# A helical minibinder against an Enterococcus ABC transporter protein

The starting design was a four-helix minibinder set against the ATP-binding cassette protein of an Enterococcus ABC transporter.

Target: MNQHDSLISFSGFTVLIGSKAEQQVIFTEIKAQLLASERTDLMIVQKNWPFFPYLNLKEQVFLDIPEKQKKAKQEQAQDKLMIDSSLLKKSVSELSTYERIKLQLMHAILADKNKLIIEDPIDDLSIIEIQDLLTNLCDLVNDHSFSILLLTHDLSIAESPYVTDCKEAS

Starting binder: MSSSSSSSRSEELEEFIEEIMEELEEEYGEFSPLIAEALYAFFEELIFYFSPKNLLKQFRRAKKNDDKFERFIEHIEEYAEELEKQ

This is the structural model for those sequences.
């Protein structure tokens, strides 16, 4: 029985602080716990979102979304995340890291996946993008009943007034 | 005989991969173990986001279209190449 029995059980806006090497080990363990679980309400958010090679971005973002719900949920998610429809028309190779993260957040809203575990994104985002991301995550927690576990090596993120709880990898 | 499937994600993935491999082997014959491993690795990443039912549907749609199936197989071969580097 490992000492990290439930890395996939968290509430509010929780930050897990660790070195980059510790974060890689923990993210691997998180994936293992998800594979062993029956949970369907939890989604990971990775810097590199795997894609079906023959689907365009919109088709992948809307995969698993019932047709009757698409229009209303699309408008809500795009407004919330400030996603312009032109983003959905880009090719995968044109996406920035932050755009990949936003599309995954969009999918989570559409698919009612209200528990998110987010791979440490900090080294690949600008300061403005980090501030925008933290604001969006806070709003999802406070206004839409999301629970979020954000992995990071940056202690200043843990000091944000939006963070509910902070855990250390070791 | 519907089981209300309280199955783990890994159990669903194993069943899904088994079904895909049976369909591919019936049509195309035996695959190398590396290609089977690459299929597993590819779909293992996607199951964190999408249901096995819809992944199977997408796979079957790709099989019906020669261009899509060629692109899918090329992508799996790229995955296999990356696995060999590990």
């Amino acid at each position: 029985m490992n000492q990290h029995d439930s890395l996939i059980s968290f509430s509010g806006f929780t930050v897990l602080i660790g070195s980059k090497a510790e974060q890689q080990v923990i993210f691997t363990e998180i994936k293992a716990q998800l594979l062993a679980s029956e949970r369907t309400d939890l989604m990971i958010v990775q810097k590199n979102w795997p894609f079906f090679p023959y689907l365009n971005l919109k088709e992948q973002v809307f995969l698993d979304i019932p047709e009757k719900q698409k229009k209303a949920k699309q408008e809500q998610a795009q407004d919330k995340l400030m996603i312009d429809s032109s983003l959905l028309k880009k090719s995968v190779s044109e996406l920035s890291t932050y755009e990949r993260i936003k599309l995954q957040l969009m999918h989570a809203i559409l698919a009612d996946k209200n528990k998110l575990i987010i791979e440490d994104p900090i080294d690949d985002l600008s300061i403005i993008e980090i501030q925008d991301l933290l604001t969006n995550l806070c709003d999802l927690v406070n206004d839409h009943s999301f629970s979020i576990l954000l992995l990071t090596h940056d202690l200043s993120i843990a000091e944000s007034p939006y963070v509910t709880d902070c855990k250390e990898a070791s | 005989m519907s089981s209300s499937s309280s199955s783990s994600r890994s159990e669903e993935l194993e069943e899904f991969i088994e079904e895909i491999m049976e369909e591919l082997e019936e049509e195309y014959g035996e695959f190398s173990p590396l290609i089977a491993e690459a299929l597993y690795a590819f779909f293992e990443e996607l199951i964190f986001y999408f249901s096995p039912k819809n992944l199977l549907k997408q796979f079957r749609r790709a099989k019906k279209n020669d261009d899509k199936f060629e692109r899918f197989i090329e992508h799996i071969e790229e995955y296999a190449e990356e696995l060999e580097k590990q």

The start of helix 1 hydrogen-bonded to the backbone of target L35 and S37. Helix 2 and the following loop ran from target K31 to D64, while helices 2, 3 and 4 gathered around the target's aromatic loop, P50 to Y54.

Every structure and binding effect here came from a model's predictions, with nothing measured. Each mutant was compared with the parent, the best design up to that point.

## Helix 2 and its surroundings

The first mutant changed L to N at position 46 and F to V at position 50. The leucine had rested on target P50 and F52, the phenylalanine on Q60, L63, D64 and H107. The pair was predicted to impair binding. Asparagine kept only target F52 and valine only L63, suggesting that too much hydrophobic cover was lost.

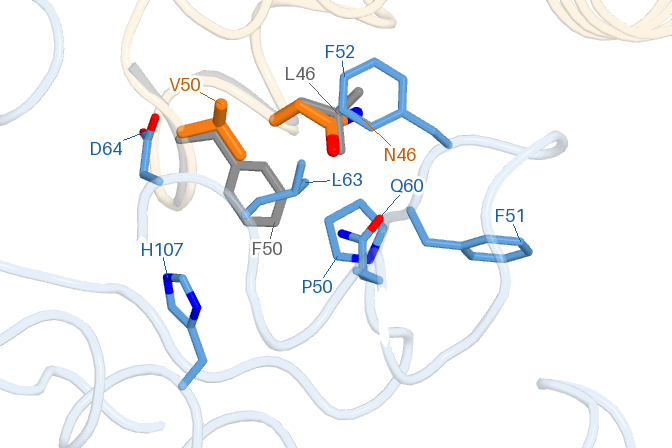
L to N at 46 and F to V at 50 (old side chains gray, new orange), with target P50, F52, L63 and H107 in blue. The close-ups each come from a single predicted structure, whose polar contacts are dashed; the text goes by what most predictions agree on, which may be fewer bonds.

Next came R to K at position 9 and N to T at position 54. The arginine had bonded to the target backbone but lay near positively charged K113; the asparagine had hydrogen-bonded to target D64. This mutant ranked higher and became the parent. Lysine kept the backbone bonds without the close like charge, and threonine kept D64 while adding L63. Either reduced repulsion or extra packing could explain it.

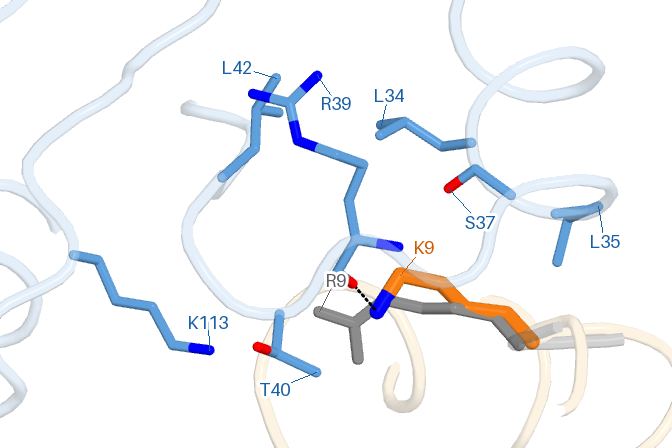
R to K at 9, near target L35, S37, R39 and K113.

K to Q at position 9 was paired with F to I at position 42, where the ring had lain against target F52 and P53. The result was a predicted loss. Glutamine dropped the bond to target R39's backbone and isoleucine only grazed P53, so both may have contributed.

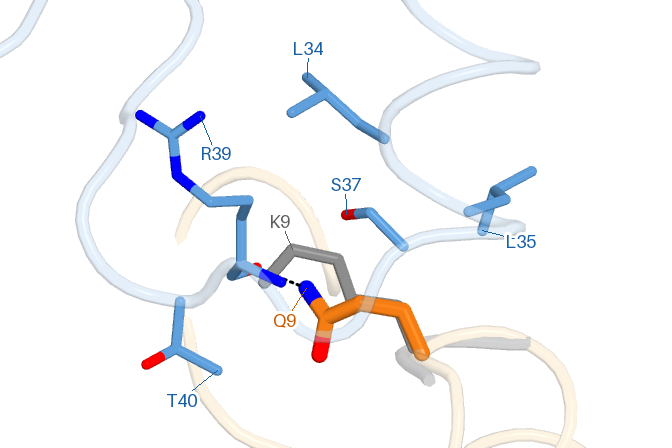
K to Q at 9, beside target L35, S37 and R39.

Another mutant combined Y to D at position 49 with S to N at position 51. The tyrosine had contacted target M43, I44, W49 and P50 and hydrogen-bonded to Q46 and Q104; the serine had brushed D64. Predicted binding diminished. Asparagine bonded to target D64, but aspartate held only M43 and W49, and its charge may have been costly in a partly nonpolar site.

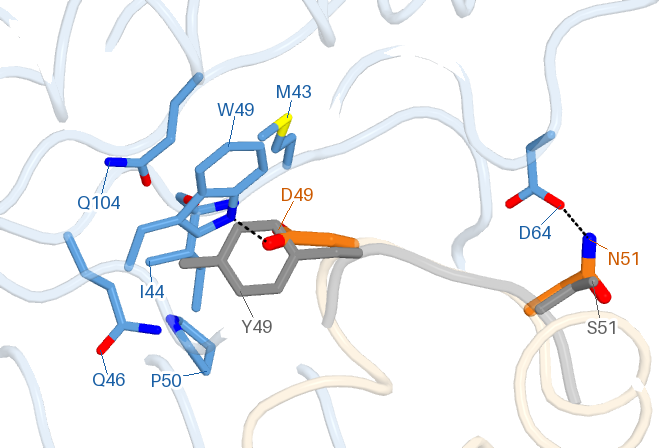
Y to D at 49 and S to N at 51, with target M43, W49 and D64.

## The aromatic loop and the L35 patch

Q to A at position 58 came with R to K at position 71. The glutamine had touched target F52 and L63, the arginine Y54 and the backbone of P53. The mutant ranked lower. Both hydrogen bonds to the target loop survived, but alanine lost L63 and lysine lost Y54, pointing to thinner packing.

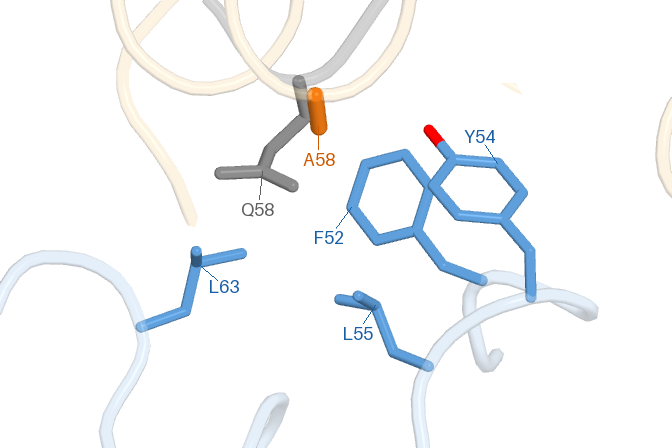
Q to A at 58, among target F52, Y54 and L63.

The following mutant changed K to P at position 9, a backbone-bonding site, and A to G at position 62, which had leaned on target Y54. This was predicted to diminish binding. Proline, which lacks a backbone NH, lost the hydrogen bonds to target L35, S37 and R39, a plausible cause. Glycine scarcely reached Y54.

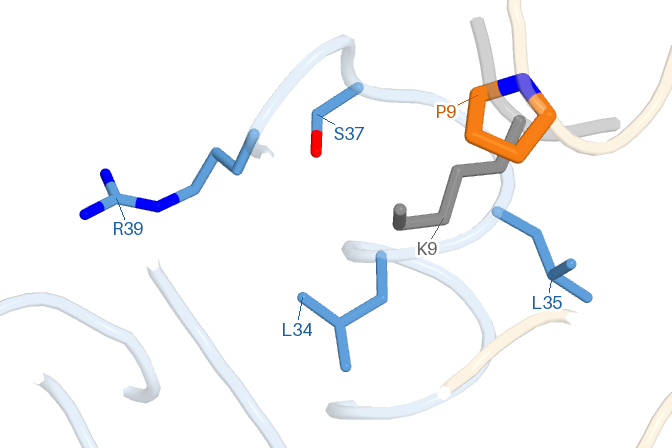
K to P at 9, against target L35 and S37.

Three mutations then arrived together: L to V at position 46, F to A at position 48 and F to D at position 50. The old residues had covered, respectively, target P50 and F52; K31, L34, L35 and I44; and F52, Q60, L63 and H107. The predicted loss was large, and the binder could no longer be placed reliably. Shrinking or charging three hydrophobic anchors at once probably left too little to hold it.

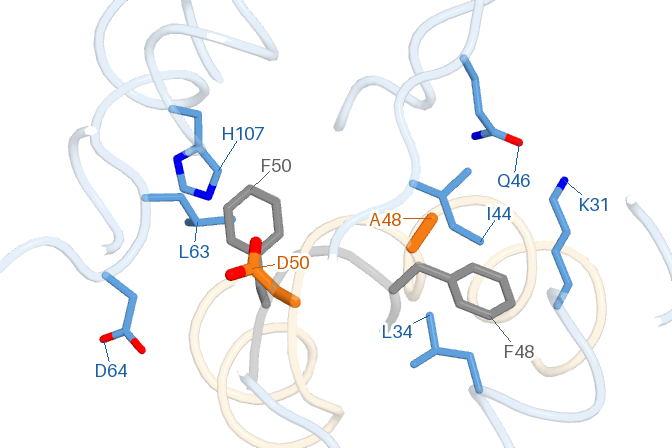
F to A at 48 and F to D at 50, with target L34, I44, L63 and H107.

S to K at position 7, which had skimmed target S37 and E38, accompanied Q to K at position 58, over target F52 and L63. The ranking was essentially unchanged, and the parent stayed. Both lysines reproduced the old contacts, so at 58 a long side chain may have mattered more than its tip.

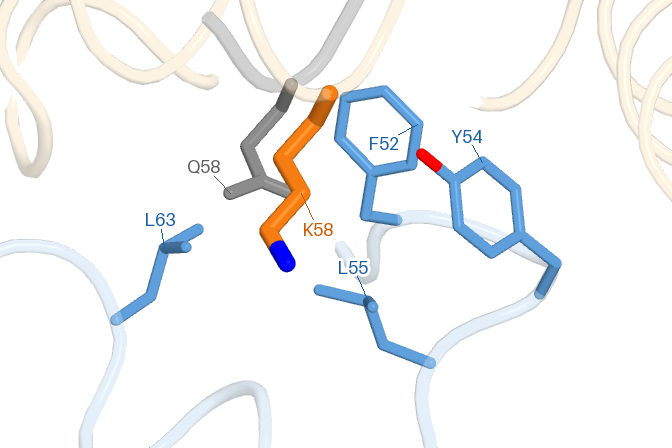
Q to K at 58, beside target F52, Y54 and L63.

S to G at position 7 was then tried with F to W at position 48, the ring on target K31, L34, L35 and I44. Binding was predicted to suffer. Tryptophan reached the same residues, leaving no obvious explanation, although binder S6 lost its hold on target E38, perhaps because glycine loosened the tail.

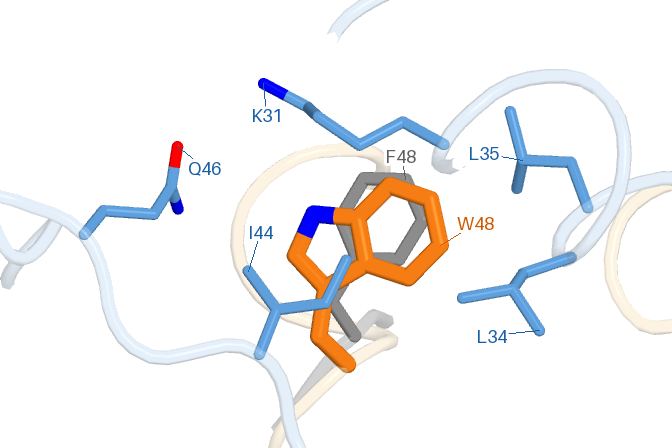
F to W at 48, over target K31, L34, L35 and I44.

F to V at position 43 and F to P at position 59 replaced rings that had only grazed target F52 and Y54, respectively. The mutant ranked far lower. Little direct contact was lost, so the cause may have been internal: proline disrupts helices, and both rings may have supported the binder's core.

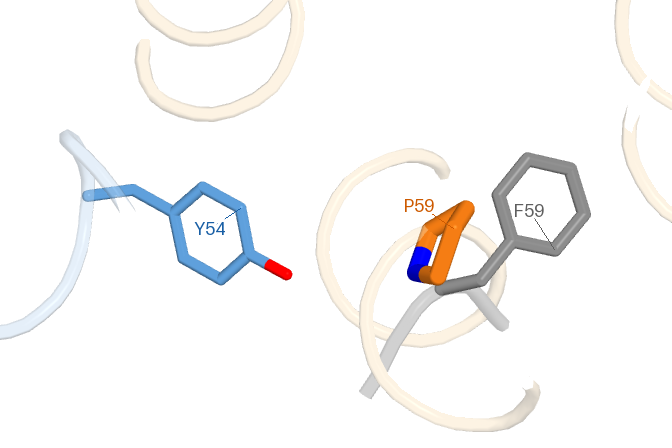
F to P at 59, near target Y54.

## Around target I44 and P50

One mutant combined S to K at position 7, S to A at position 10 and Y to N at position 49. The serines had sat near target E38 and on L35, respectively, and the tyrosine among M43, I44, W49 and P50. The trio was predicted to boost binding and became the parent. Alanine stayed on target L35, while asparagine traded broad packing for hydrogen bonds to I44's backbone and K113. Binder R61 also formed a salt bridge with target E59. The neutral amide may have suited this site better than aspartate, though no mutation was tested alone.

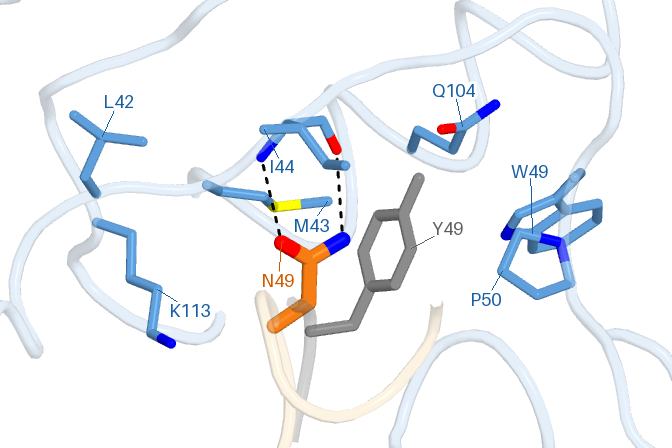
Y to N at 49, with target M43, I44 and K113.

L to D at position 46, on target P50 and F52, was paired with N to Y at position 49, replacing the residue bonded to target I44 and K113. A large predicted loss followed. Tyrosine recovered its earlier contacts, but aspartate lost target P50 and put a charge against F52, the likelier problem.

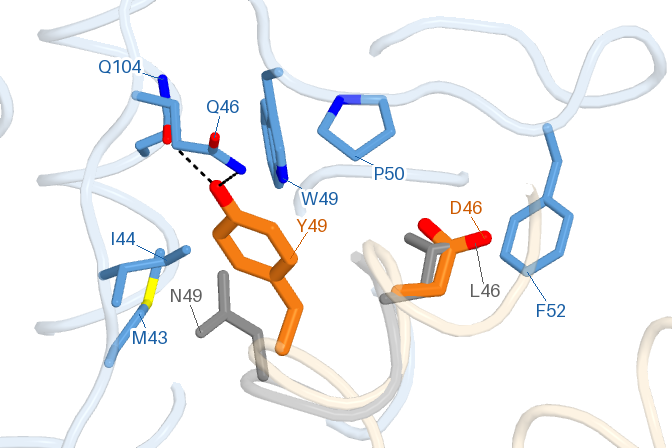
L to D at 46 and N to Y at 49, near target I44, P50 and F52.

N to Y at position 49 also appeared with E to R at position 45, where glutamate had formed a salt bridge with target K31 and a hydrogen bond with Q46. This ranked lower. Arginine reached target N48's backbone but lost both interactions, consistent with a preference for acid there, though the returning tyrosine may have shared responsibility.

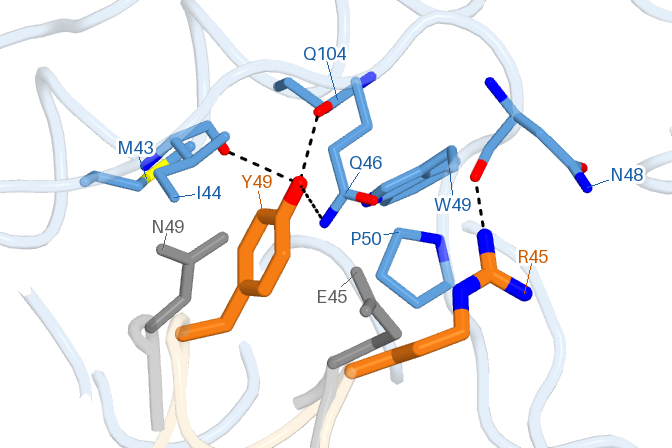
E to R at 45 and N to Y at 49, with target Q46, N48 and P50.

The next mutant changed K to F at position 9, F to Y at position 50 and A to G at position 62. The old residues had touched, respectively, target L35, S37 and R39; L63, D64 and H107; and Y54. Predicted binding held roughly level, and the parent was retained. Phenylalanine spread onto target L34, E38 and L42, and tyrosine hydrogen-bonded to Q60. Lost backbone bonds at position 9 and glycine's weaker contact may have offset these additions.

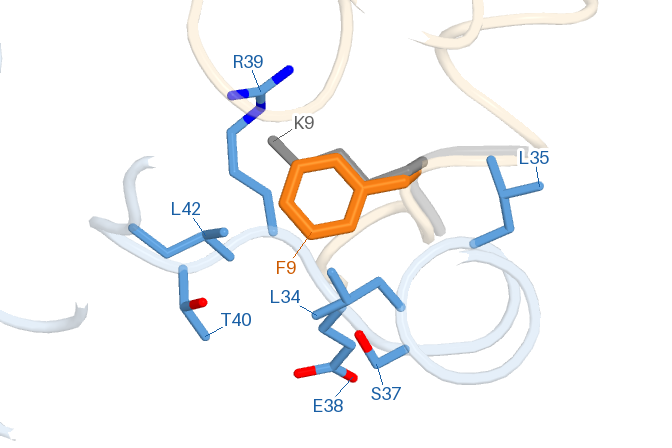
F replacing K at 9, among target L34, L35, R39 and L42.

L to M at position 46, over target P50 and F52, came with R to I at position 71, which by then had no stable target contact. The pair gave a predicted gain and was kept. Methionine covered the same residues and isoleucine settled against target P53, so a closer hydrophobic fit around the loop was a plausible reason.

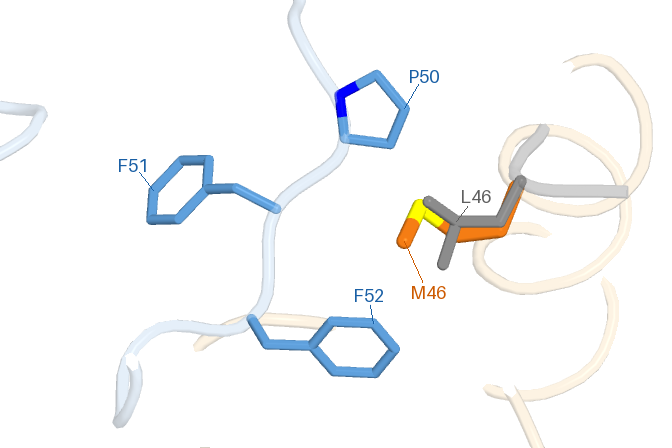
L to M at 46, against target P50, F51 and F52.

## What the target wants

That mutant was the best overall, ranking far above the start with a confidently predicted interface. It carried K7, K9, A10, M46, N49, T54 and I71.

Final binder: MSSSSSKSKAEELEEFIEEIMEELEEEYGEFSPLIAEALYAFFEEMIFNFSPKTLLKQFRRAKKNDDKFEIFIEHIEEYAEELEKQ

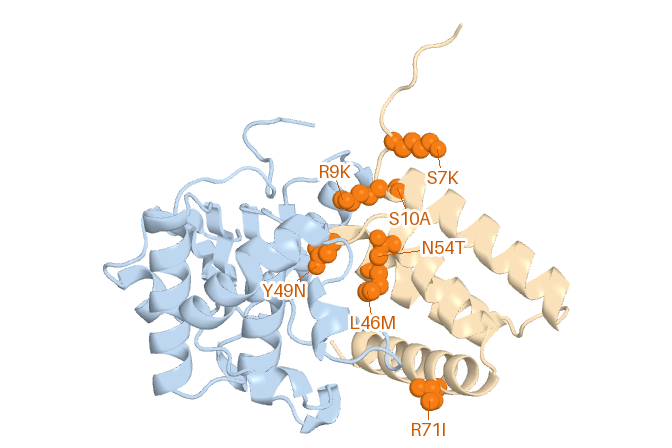
The final complex, target pale blue and binder pale orange, with changed side chains as orange spheres.

Because mutations came in groups, each individual preference is an inference. The predictions favored hydrophobic cover on the target's P50 to Y54 loop: phenylalanine at binder position 42, methionine or leucine at 46, a long side chain at 58 and isoleucine at 71. They also favored phenylalanine at 48 on the target's L35 patch, and an aromatic ring at 50 against target L63 and H107.

Among the polar contacts, they favored backbone hydrogen bonding with lysine at binder position 9, glutamate at 45 facing target K31, asparagine at 49 and threonine at 54 beside target D64. They argued against proline at 9 or 59, aspartate at 46, 49 or 50, and smaller replacements for the hydrophobic anchors or for binder F43 and F59, even though those rings hardly met the target.